Scientist: The target is a putative glycosyl transferase from Lysobacter dokdonensis, perhaps only one domain of it.
Target sequence: MVPCRGRVAPTDFIYVGRLVASKKVDILLHAFRLFVAVHPESQLHIVGTGDQYAMLQGVVRDHSIPGVTFHGHIAELNDLRAIYDTCVASVSPGYVGLSVTQSFSLGVPMIISRNEPHSPEIECVVDGVNASFFETDAPASLCGEMESWYGRAGQHDDRAAAIAADCKNRYSVERMVAGFVEAVNA
The binder is a minibinder of 65 residues.
Starting design: MSIEEFLEEFSEFSGYDKGQLEKIKKLMRELERKIGEENAIMFGSTLFVNDNPDELIEIAKKILK

Structure prediction before any mutation:
């Protein structure tokens, strides 16, 4: 009987979102350049489009950053989940929006820029548990957080289950209905 | 973040077709008017996480009544 050993510990990082200046994907590329120099098996997945698409590809080319894939827009959730399943963490290099909810619903922790005008979804973040913060606009700080999550990849399955369960609990039908009823009766 | 900014990202991140998106946007606007922006966004976020649009839409309609 062969043990269930087909699962490989995650090694990658992902960004999902628009490729616009306020999302600061260039900060992520520079952080990954530092990271991948030490961890050459790691890959960075960039999912999305936007007016910075060509500029960001230029950064990768000009600095010879290995392991970066620009996927464009991915419409199918199963295709996106397949990428997330290889990832240690997702990254929000600028302000966070729905990406935090998406990442947590798939059981993937998030590395988040500390000082940004984050959306209300930031309230679901538990520092040190489902997310961590890097010093805003500091690629070396972001790289340090990537190192920290990478070093804990062996606990990935338990962490992923806990993150996904917490996300589902926070955005449950029951909680939504309770809030609606309270608002109607106010 | 405004409901407008939320809807921009929702349209990009969700897998809903154009007709479904229009129905969801209209419902979120009605929820905003009746029970406020925060609850409208809560509906959108819950829909995004739970992937069961018909049940959630029916619950929202009952509350709006």
């Amino acid at each position: 009987m062969v043990p269930c050993r087909g699962r490989v510990a995650p090694t990658d990082f992902i960004y999902v979102g628009r490729l616009v200046a306020s999302k600061k994907v260039d900060i992520l590329l520079h952080a990954f350049r530092l990271f991948v120099a030490v961890h050459p098996e790691s890959q960075l997945h960039i999912v999305g489009t936007g007016d910075q698409y060509a500029m960001l590809q230029g950064v990768v080319r000009d600095h010879s950053i290995p392991g970066v894939t620009f996927h464009g827009h991915i419409a199918e959730l199963n295709d996106l989940r397949a990428i997330y399943d290889t990832c240690v963490a997702s990254v929000s290099p600028g302000y966070v929006g729905l990406s935090v909810t998406q990442s947590f619903s798939l059981g993937v922790p998030m590395i988040i820029s500390r000082n940004e005008p984050h959306s209300p979804e930031i309230e679901c973040v538990v520092d040190g548990v489902n997310a961590s913060f890097f010093e805003t606009d500091a690629p070396a700080s972001l790289c340090g957080e990537m190192e920290s999550w990478y070093g804990r990849a062996g606990q990935h399955d338990d962490r992923a289950a806990a993150i996904a369960a917490d996300c589902k609990n926070r955005y449950s039908v029951e909680r939504m209905v309770a809030g609606f009823v309270e608002a109607v009766n106010a | 973040m405004s409901i407008e900014e939320f809807l921009e990202e929702f349209s990009e991140f969700s897998g809903y077709d154009k007709g479904q998106l229009e129905k969801i946007k209209k419902l979120m606007r009605e929820l905003e008017r009746k029970i406020g922006e925060e609850n409208a966004i809560m509906f959108g976020s819950t829909l995004f996480v739970n992937d069961n649009p018909d049940e959630l839409i029916e619950i929202a309609k009952k509350i709006l009544k």
What does the site on the target look like?

Colleague: It is mostly helical and largely greasy. One part includes L98, S99, T101 and Q102, with the positive R18 and K23 also in reach. Another includes Y171, M176, F180, A183 and V184. P120 and E121 belong to it too, and E121 is its only acid. Both the structures and the verdicts on binding come from computation; nothing here is measured. Each change is made to the working design and kept only if it is predicted to bind better.

Scientist: Trial 1 is L31F + I35W, both on the binder's helix 2. Could the pair give the binder a tighter hold on the target?

Colleague: No, a looser hold is predicted. L31 rests against the target's F180, and I35 against F180, A183 and V184. The model can't place either new side chain reliably, so the contacts don't show the cause. The added bulk may fit poorly, but the two changes aren't separated. The working design keeps L31 and I35.

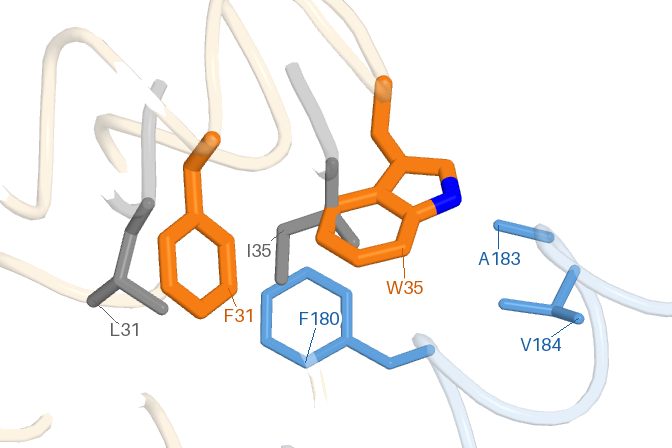
L31F + I35W near the target's F180, A183 and V184, with the old side chains in gray, the new ones in orange and the target's residues in blue. Only one of the repeated predictions is pictured each time, with dashes for its possible hydrogen bonds; a bond that most other predictions lack is treated as absent in the text.

Scientist: Trial 2 is F6N + L31Y + F43Q, on helices 1, 2 and 3. Suppose all three are present. Does this become a poorer binder of the target?

Colleague: Yes, a poorer one, by prediction. F6 lies against the target's L98, while N6 only grazes E121. Y31 loses L31's hold on F180 and finds no lasting partner. Q43 still touches M176 and F180, as F43 does. New links from the binder's E9 to R18 and S14 to I74 don't make up the difference. Polar N6 probably suits greasy L98 badly, though three changes share the result. None is kept.

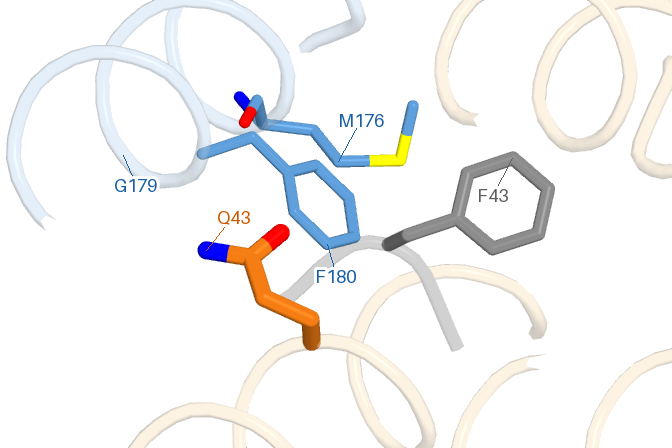
F43Q near the target's M176, G179 and F180.

Scientist: Trial 3 is F13M, on helix 1. If that is the only difference from the working design, does binding remain the same?

Colleague: Yes, it is predicted to remain about the same. F13 touches the target's V16, G17, L98 and S99. M13 keeps L98 and S99, gives up the other two and reaches Q102, while the binder's E12 gains a salt bridge with R18. One greasy side chain replaces another, which may be why little changes. A tie isn't enough, so F13 stays.

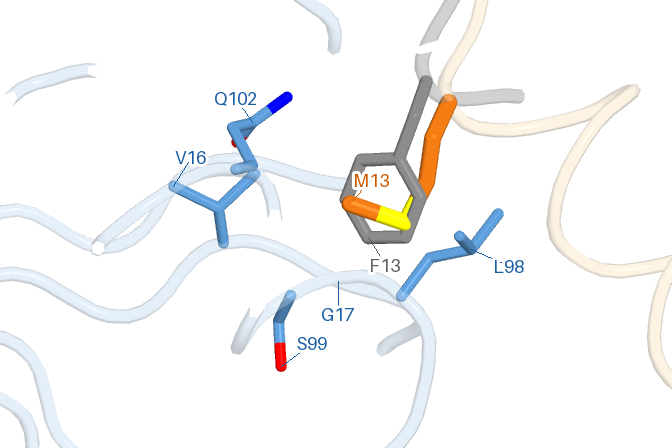
F13M near the target's V16, G17, L98, S99 and Q102.

Scientist: Consider trial 4, F43Y + I63Q, on helices 3 and 4. Does it raise, lower or preserve binding to the target?

Colleague: It lowers it, and by a large margin, in the predictions. F43 lies against the target's M176 and F180, and I63 against F180. Neither replacement has a trustworthy position, so the contacts leave the cause open. Both bring polar groups towards greasy residues, a plausible fault, but neither is tested alone. F43 and I63 stay.

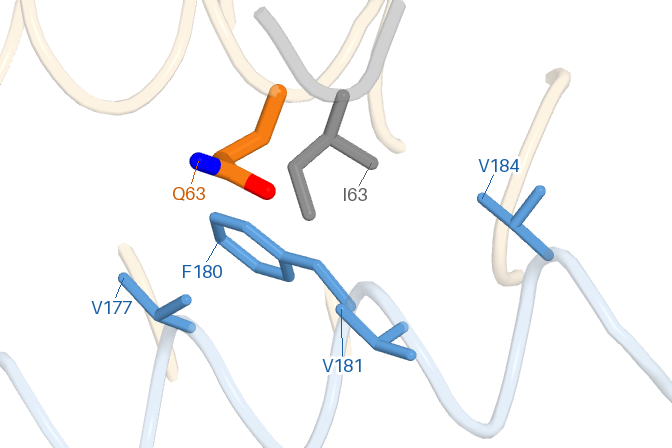
I63Q near the target's V177, F180, V181 and V184.

Scientist: Following trial 5, M1F + I59V, in the opening loop and helix 4, how does the binder compare with the working design?

Colleague: It is expected to bind comparably. M1 touches the target's S119; F1 adds Y95, G97 and P120. I59 only grazes V173, M176 and V177, whereas V59 settles against the last two. The binder's E5 also gains a hydrogen bond to Y95, and E38 meets P120, while E9 leaves G97. The contacts don't explain why this extra reach brings no predicted gain. Neither change is kept.

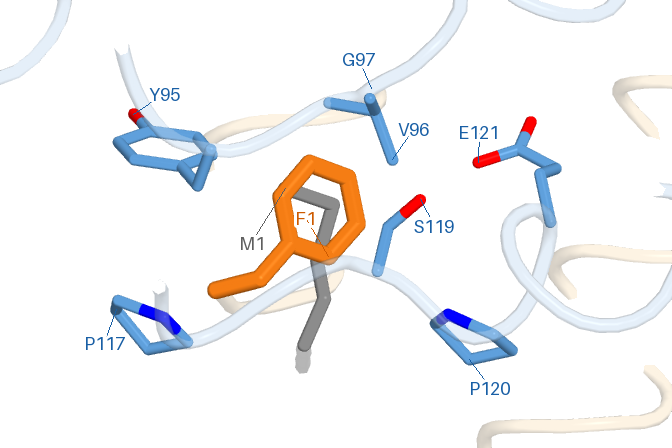
M1F near the target's Y95, V96, G97, P117, S119, P120 and E121.

Scientist: Trial 6 is N52Q + L56S, in the loop before helix 4 and in helix 4 itself. Could it give the binder a tighter hold?

Colleague: Yes, a tighter hold is predicted. Neither N52 nor Q52 has a lasting contact. L56 touches the target's V173 and M176, and S56 keeps only M176. Nearby, the binder's E55 takes up V173 and I59 reaches V177 and F180, though I35 lets go of V184. The smaller S56 may leave its neighbours more room, but the trial doesn't separate the two changes. Both join the working design.

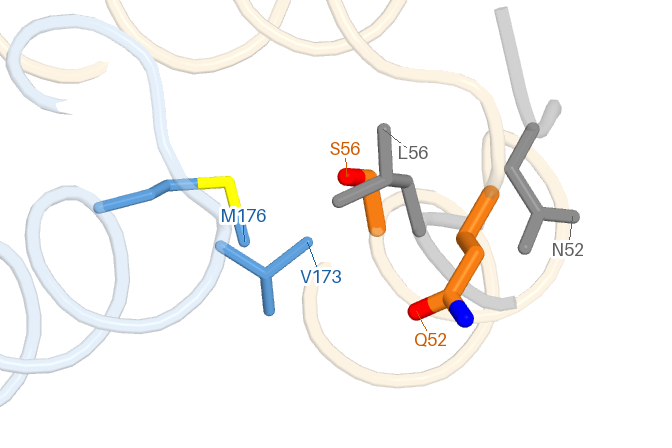
N52Q + L56S near the target's V173 and M176.

Scientist: Suppose trial 7, F43L on helix 3, is present. Is this a poorer binder?

Colleague: Yes, a much poorer one, according to the predictions. F43 rests against the target's M176, and L43 can't be placed reliably. This is a lone change, so the loss belongs to it. Leucine lacks phenylalanine's aromatic ring, which probably matters here. Y43 in trial 4 has a ring and still loses, but I63Q accompanies it. F43 stays.

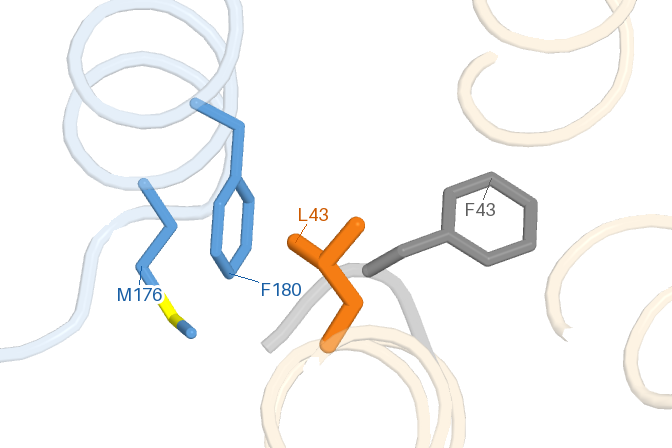
F43L near the target's M176 and F180.

Scientist: If trial 8, L31K + A60M on helices 2 and 4, is the only difference from the working design, does binding remain the same?

Colleague: No, it is predicted to decrease sharply. L31 lies against the target's F180, which A60 merely grazes. Neither new side chain has a dependable position. A charged lysine is a likely mismatch for greasy F180, but A60M may share the blame. Both changes are dropped.

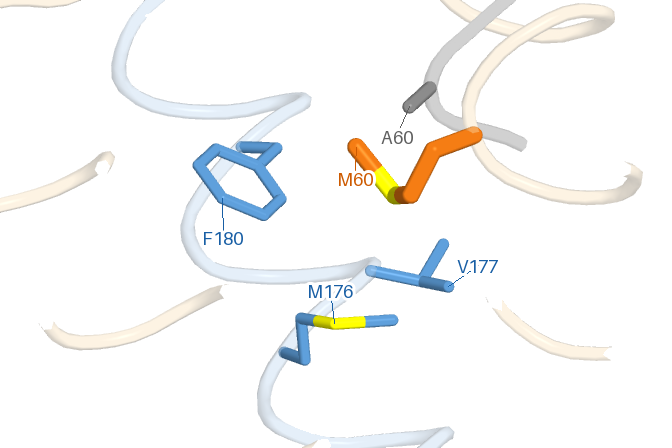
A60M near the target's M176, V177 and F180.

Scientist: Consider trial 9, F6Y + F48K + I59L, on helices 1, 3 and 4. Does it raise, lower or preserve binding?

Colleague: It lowers it, by prediction. Y6 keeps F6's contact with the target's L98 and adds a hydrogen bond to E121. K48 also keeps L98, bonds to T101 and forms a salt bridge with E121, but loses Q102. L59 holds M176 and gives up I59's contacts with V177 and F180. The new polar links may not repay the greasy contact lost, though no single change can be blamed. The working design is unchanged.

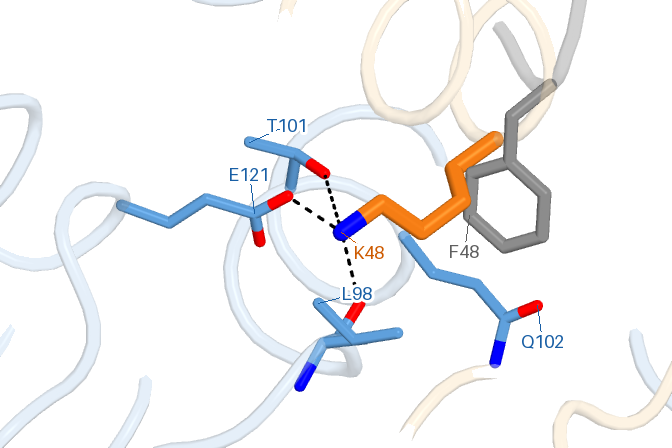
F48K near the target's L98, T101, Q102 and E121.

Scientist: Following trial 10, E8D + F13M + T46N, with two changes on helix 1 and one on helix 3, how does the binder compare?

Colleague: It is predicted to bind better. E8 has a salt bridge with the target's R18, and D8 has no lasting contact. M13 trades V16 and G17 for L98, S99 and Q102. N46 keeps T46's contact with M176 and adds a hydrogen bond to the backbone of Y171. That bond may help, but the trial doesn't isolate it; F13M alone, on an earlier working design, is a tie. All three changes are carried forward.

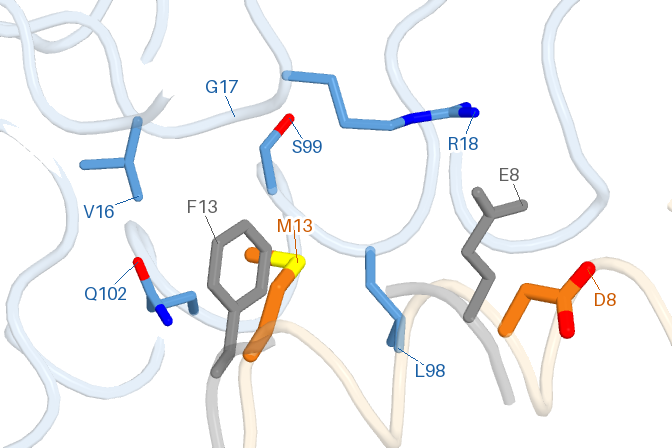
E8D + F13M near the target's V16, G17, R18, L98, S99 and Q102.

Scientist: Trial 11 is F6M + F43N + N46H, on helix 1 and twice on helix 3. Could it give a tighter hold?

Colleague: No, a much looser hold is predicted. M6 only grazes the target's L98 and E121, where F6 sits firmly. N43 grazes M176 and loses F180. H46 touches Y171 and M176 but lacks N46's bond to the Y171 backbone. The whole binder also shifts, picking up links to R18, H73 and I74. Small, polar N43 is probably a poor substitute for an aromatic ring, but the three changes come together. None is kept.

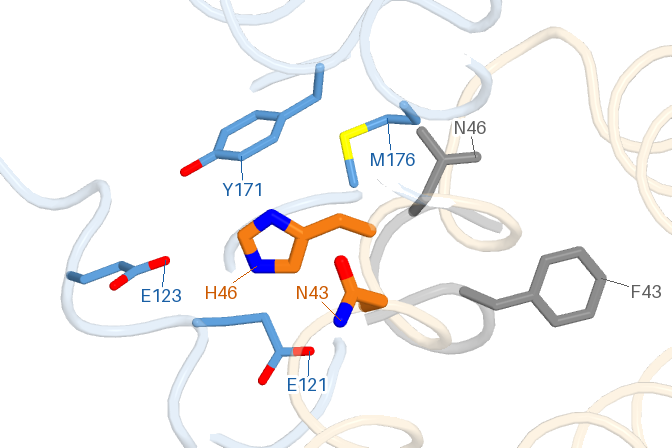
F43N + N46H, with the old binder laid onto the new pose, near the target's E121, E123, Y171 and M176.

Scientist: Suppose trial 12, F10Y + S56P on helices 1 and 4, is present. Is the binder poorer for it?

Colleague: Yes, a poorer one is predicted. F10 rests against the target's L98, which Y10 only grazes. P56 touches M176 just as S56 does. The binder's S14 gains links to I74 and Q102, while E9 leaves G97. Tyrosine's polar hydroxyl may sit badly beside L98, though S56P could also contribute. F10 and S56 stay.

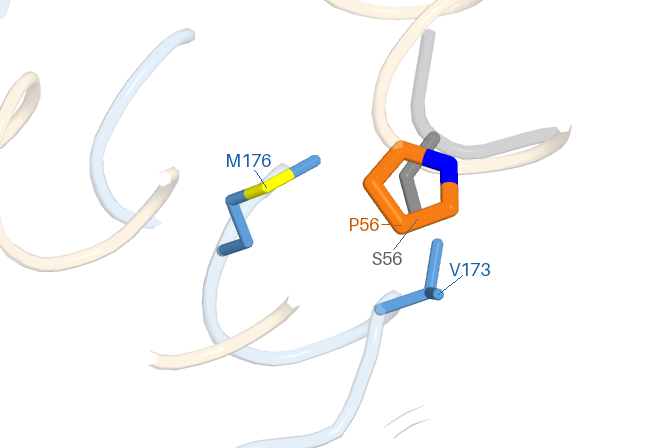
S56P near the target's V173 and M176.

Scientist: If trial 13, N46Y + I63M on helices 3 and 4, is the only difference, does binding remain the same?

Colleague: No, the predictions have it decreasing sharply. Y46 touches the target's Y171, R175 and M176 but loses N46's bond to the Y171 backbone. M63 still meets F180, as I63 does. Meanwhile the binder's N39 swaps F180 for A183, and M42 leaves Y171 and M176 for P120. Bulky Y46 may push its neighbours aside, but I63M isn't ruled out. Both changes are dropped.

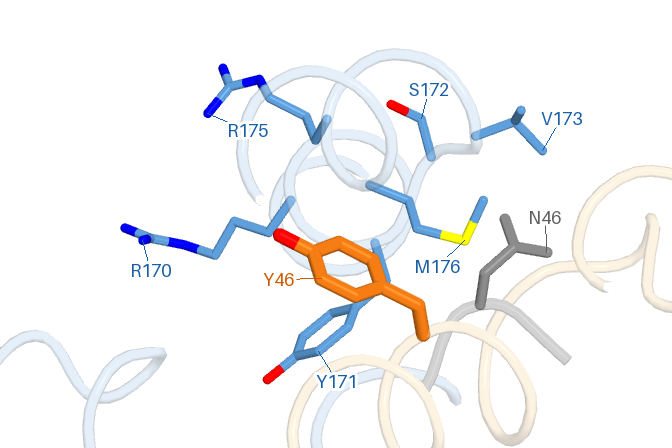
N46Y near the target's R170, Y171, S172, V173, R175 and M176.

Scientist: Consider trial 14, I41R, on helix 3. Does it raise, lower or preserve binding?

Colleague: It raises it, by prediction. I41 only grazes the target's E121. R41 forms a salt bridge with E121 and rests against P120, while the binder's E9 loses G97. Opposite charges now meet, the likely reason for the gain, and no other change shares the credit. R41 joins the working design.

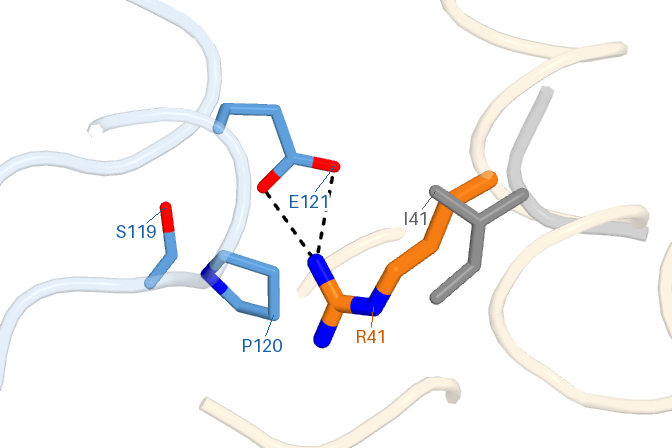
I41R near the target's S119, P120 and E121.

Scientist: Following trial 15, M42Q + N46T, both on helix 3, how does the binder compare?

Colleague: It is expected to bind worse. Q42 keeps M42's contacts with the target's Y171 and M176 and adds a hydrogen bond to the backbone of R170. T46 keeps N46's bond to the Y171 backbone and its contact with M176, and also touches V173. The binder's D51 loses its salt bridge with K168, a possible cost, but the contacts don't really explain the drop. M42 and N46 stay.

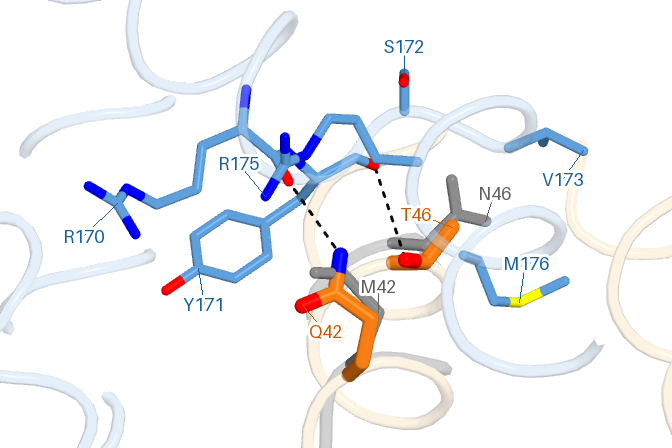
M42Q + N46T near the target's R170, Y171, S172, V173, R175 and M176.

Scientist: Trial 16 is L31K + N46G + V49I, on helix 2 and twice on helix 3. Could it give a tighter hold?

Colleague: No, a much looser hold is predicted. L31 meets the target's F180, N46 bonds to the Y171 backbone and touches M176, and V49 lies against S105 and Y171. None of the replacements is placed reliably. Glycine has no side chain to replace N46's bond, a likely cost, but the trial can't divide the loss. All three changes are dropped.

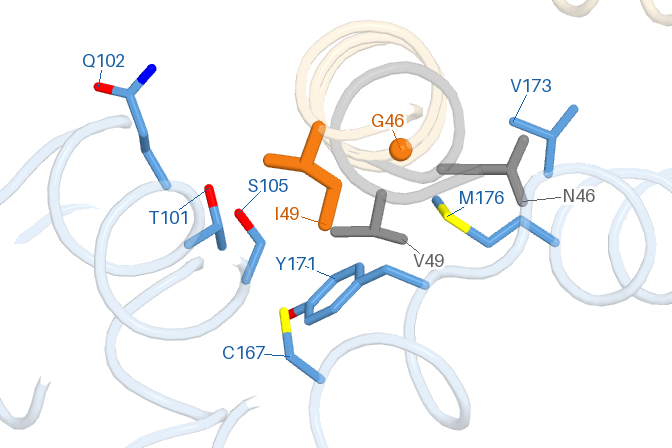
N46G + V49I near the target's T101, Q102, S105, C167, Y171, V173 and M176.

Scientist: Suppose trial 17, D8E + F48M on helices 1 and 3, is present. Is this a poorer binder?

Colleague: No, about as good as before, by prediction. D8 only grazes the target's R18, while E8 forms a salt bridge with it. M48 keeps F48's contact with L98 and swaps T101 for Q102. Another greasy side chain in place of F48 may account for little being lost. D8 and F48 remain.

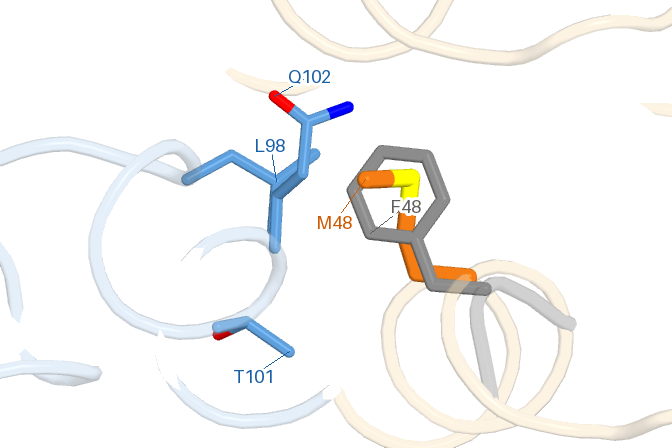
F48M near the target's L98, T101 and Q102.

Scientist: If trial 18, M42Q + S45T + F48M, all on helix 3, is the only difference, does binding remain the same?

Colleague: No, it is predicted to decrease. Q42 keeps the target's M176 but loses Y171. T45 keeps S45's contact with Y171 and adds T101, and M48 again trades T101 for Q102. The binder's S14 and G15 gain links to I74, L80 and A75, while E12 loses its salt bridge with R18 and M1 leaves G97. Polar Q42 may suit this greasy spot less well than methionine, but the changes aren't separated. None is kept.

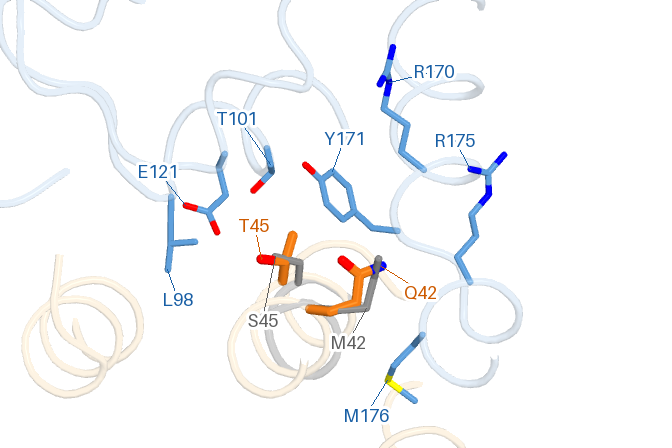
M42Q + S45T + F48M near the target's L98, T101, E121, R170, Y171, R175 and M176.

Scientist: Which design comes out best?

Colleague: The one from trial 14, carrying E8D + F13M + I41R + T46N + N52Q + L56S. It is predicted to bind far better than the starting design.
Final design: MSIEEFLDEFSEMSGYDKGQLEKIKKLMRELERKIGEENARMFGSNLFVNDQPDESIEIAKKILK

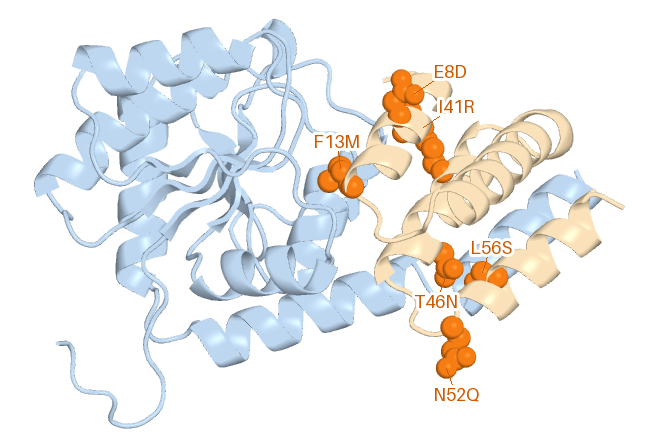
The whole final complex, with the target in pale blue, the binder in pale orange and the side chains that differ from the start as orange spheres.

Scientist: So what does this target want from a binder?

Colleague: The predictions favor greasy side chains against its greasy patches. F43, facing M176 and F180, has the clearest case: leucine alone costs a great deal, and Q, Y and N all lose in company. Near F180, L31, I35 and I63 are best left alone, since every replacement tried there loses, though never by itself. F6 and F10 serve L98 in the same way, with the same doubt. Position 13 accepts F or M. F48 may accept M, but K48 appears only in a losing set.

Polar side chains are favored where they have a definite partner. R41 opposite E121 is the clearest example. N46, with its bond to the Y171 backbone, belongs to a winning set, and H, Y, T and G there all appear in losing ones. S56 also arrives in a winning set, so a small side chain seems acceptable there.

What to avoid, on these predictions, is polarity or charge facing F180 or L98 without good reason, extra bulk at positions 31, 35 and 46, and glutamine at position 42, which loses both times, though always in company. New contacts alone are a poor guide: several trials gain them and are still predicted to bind no better.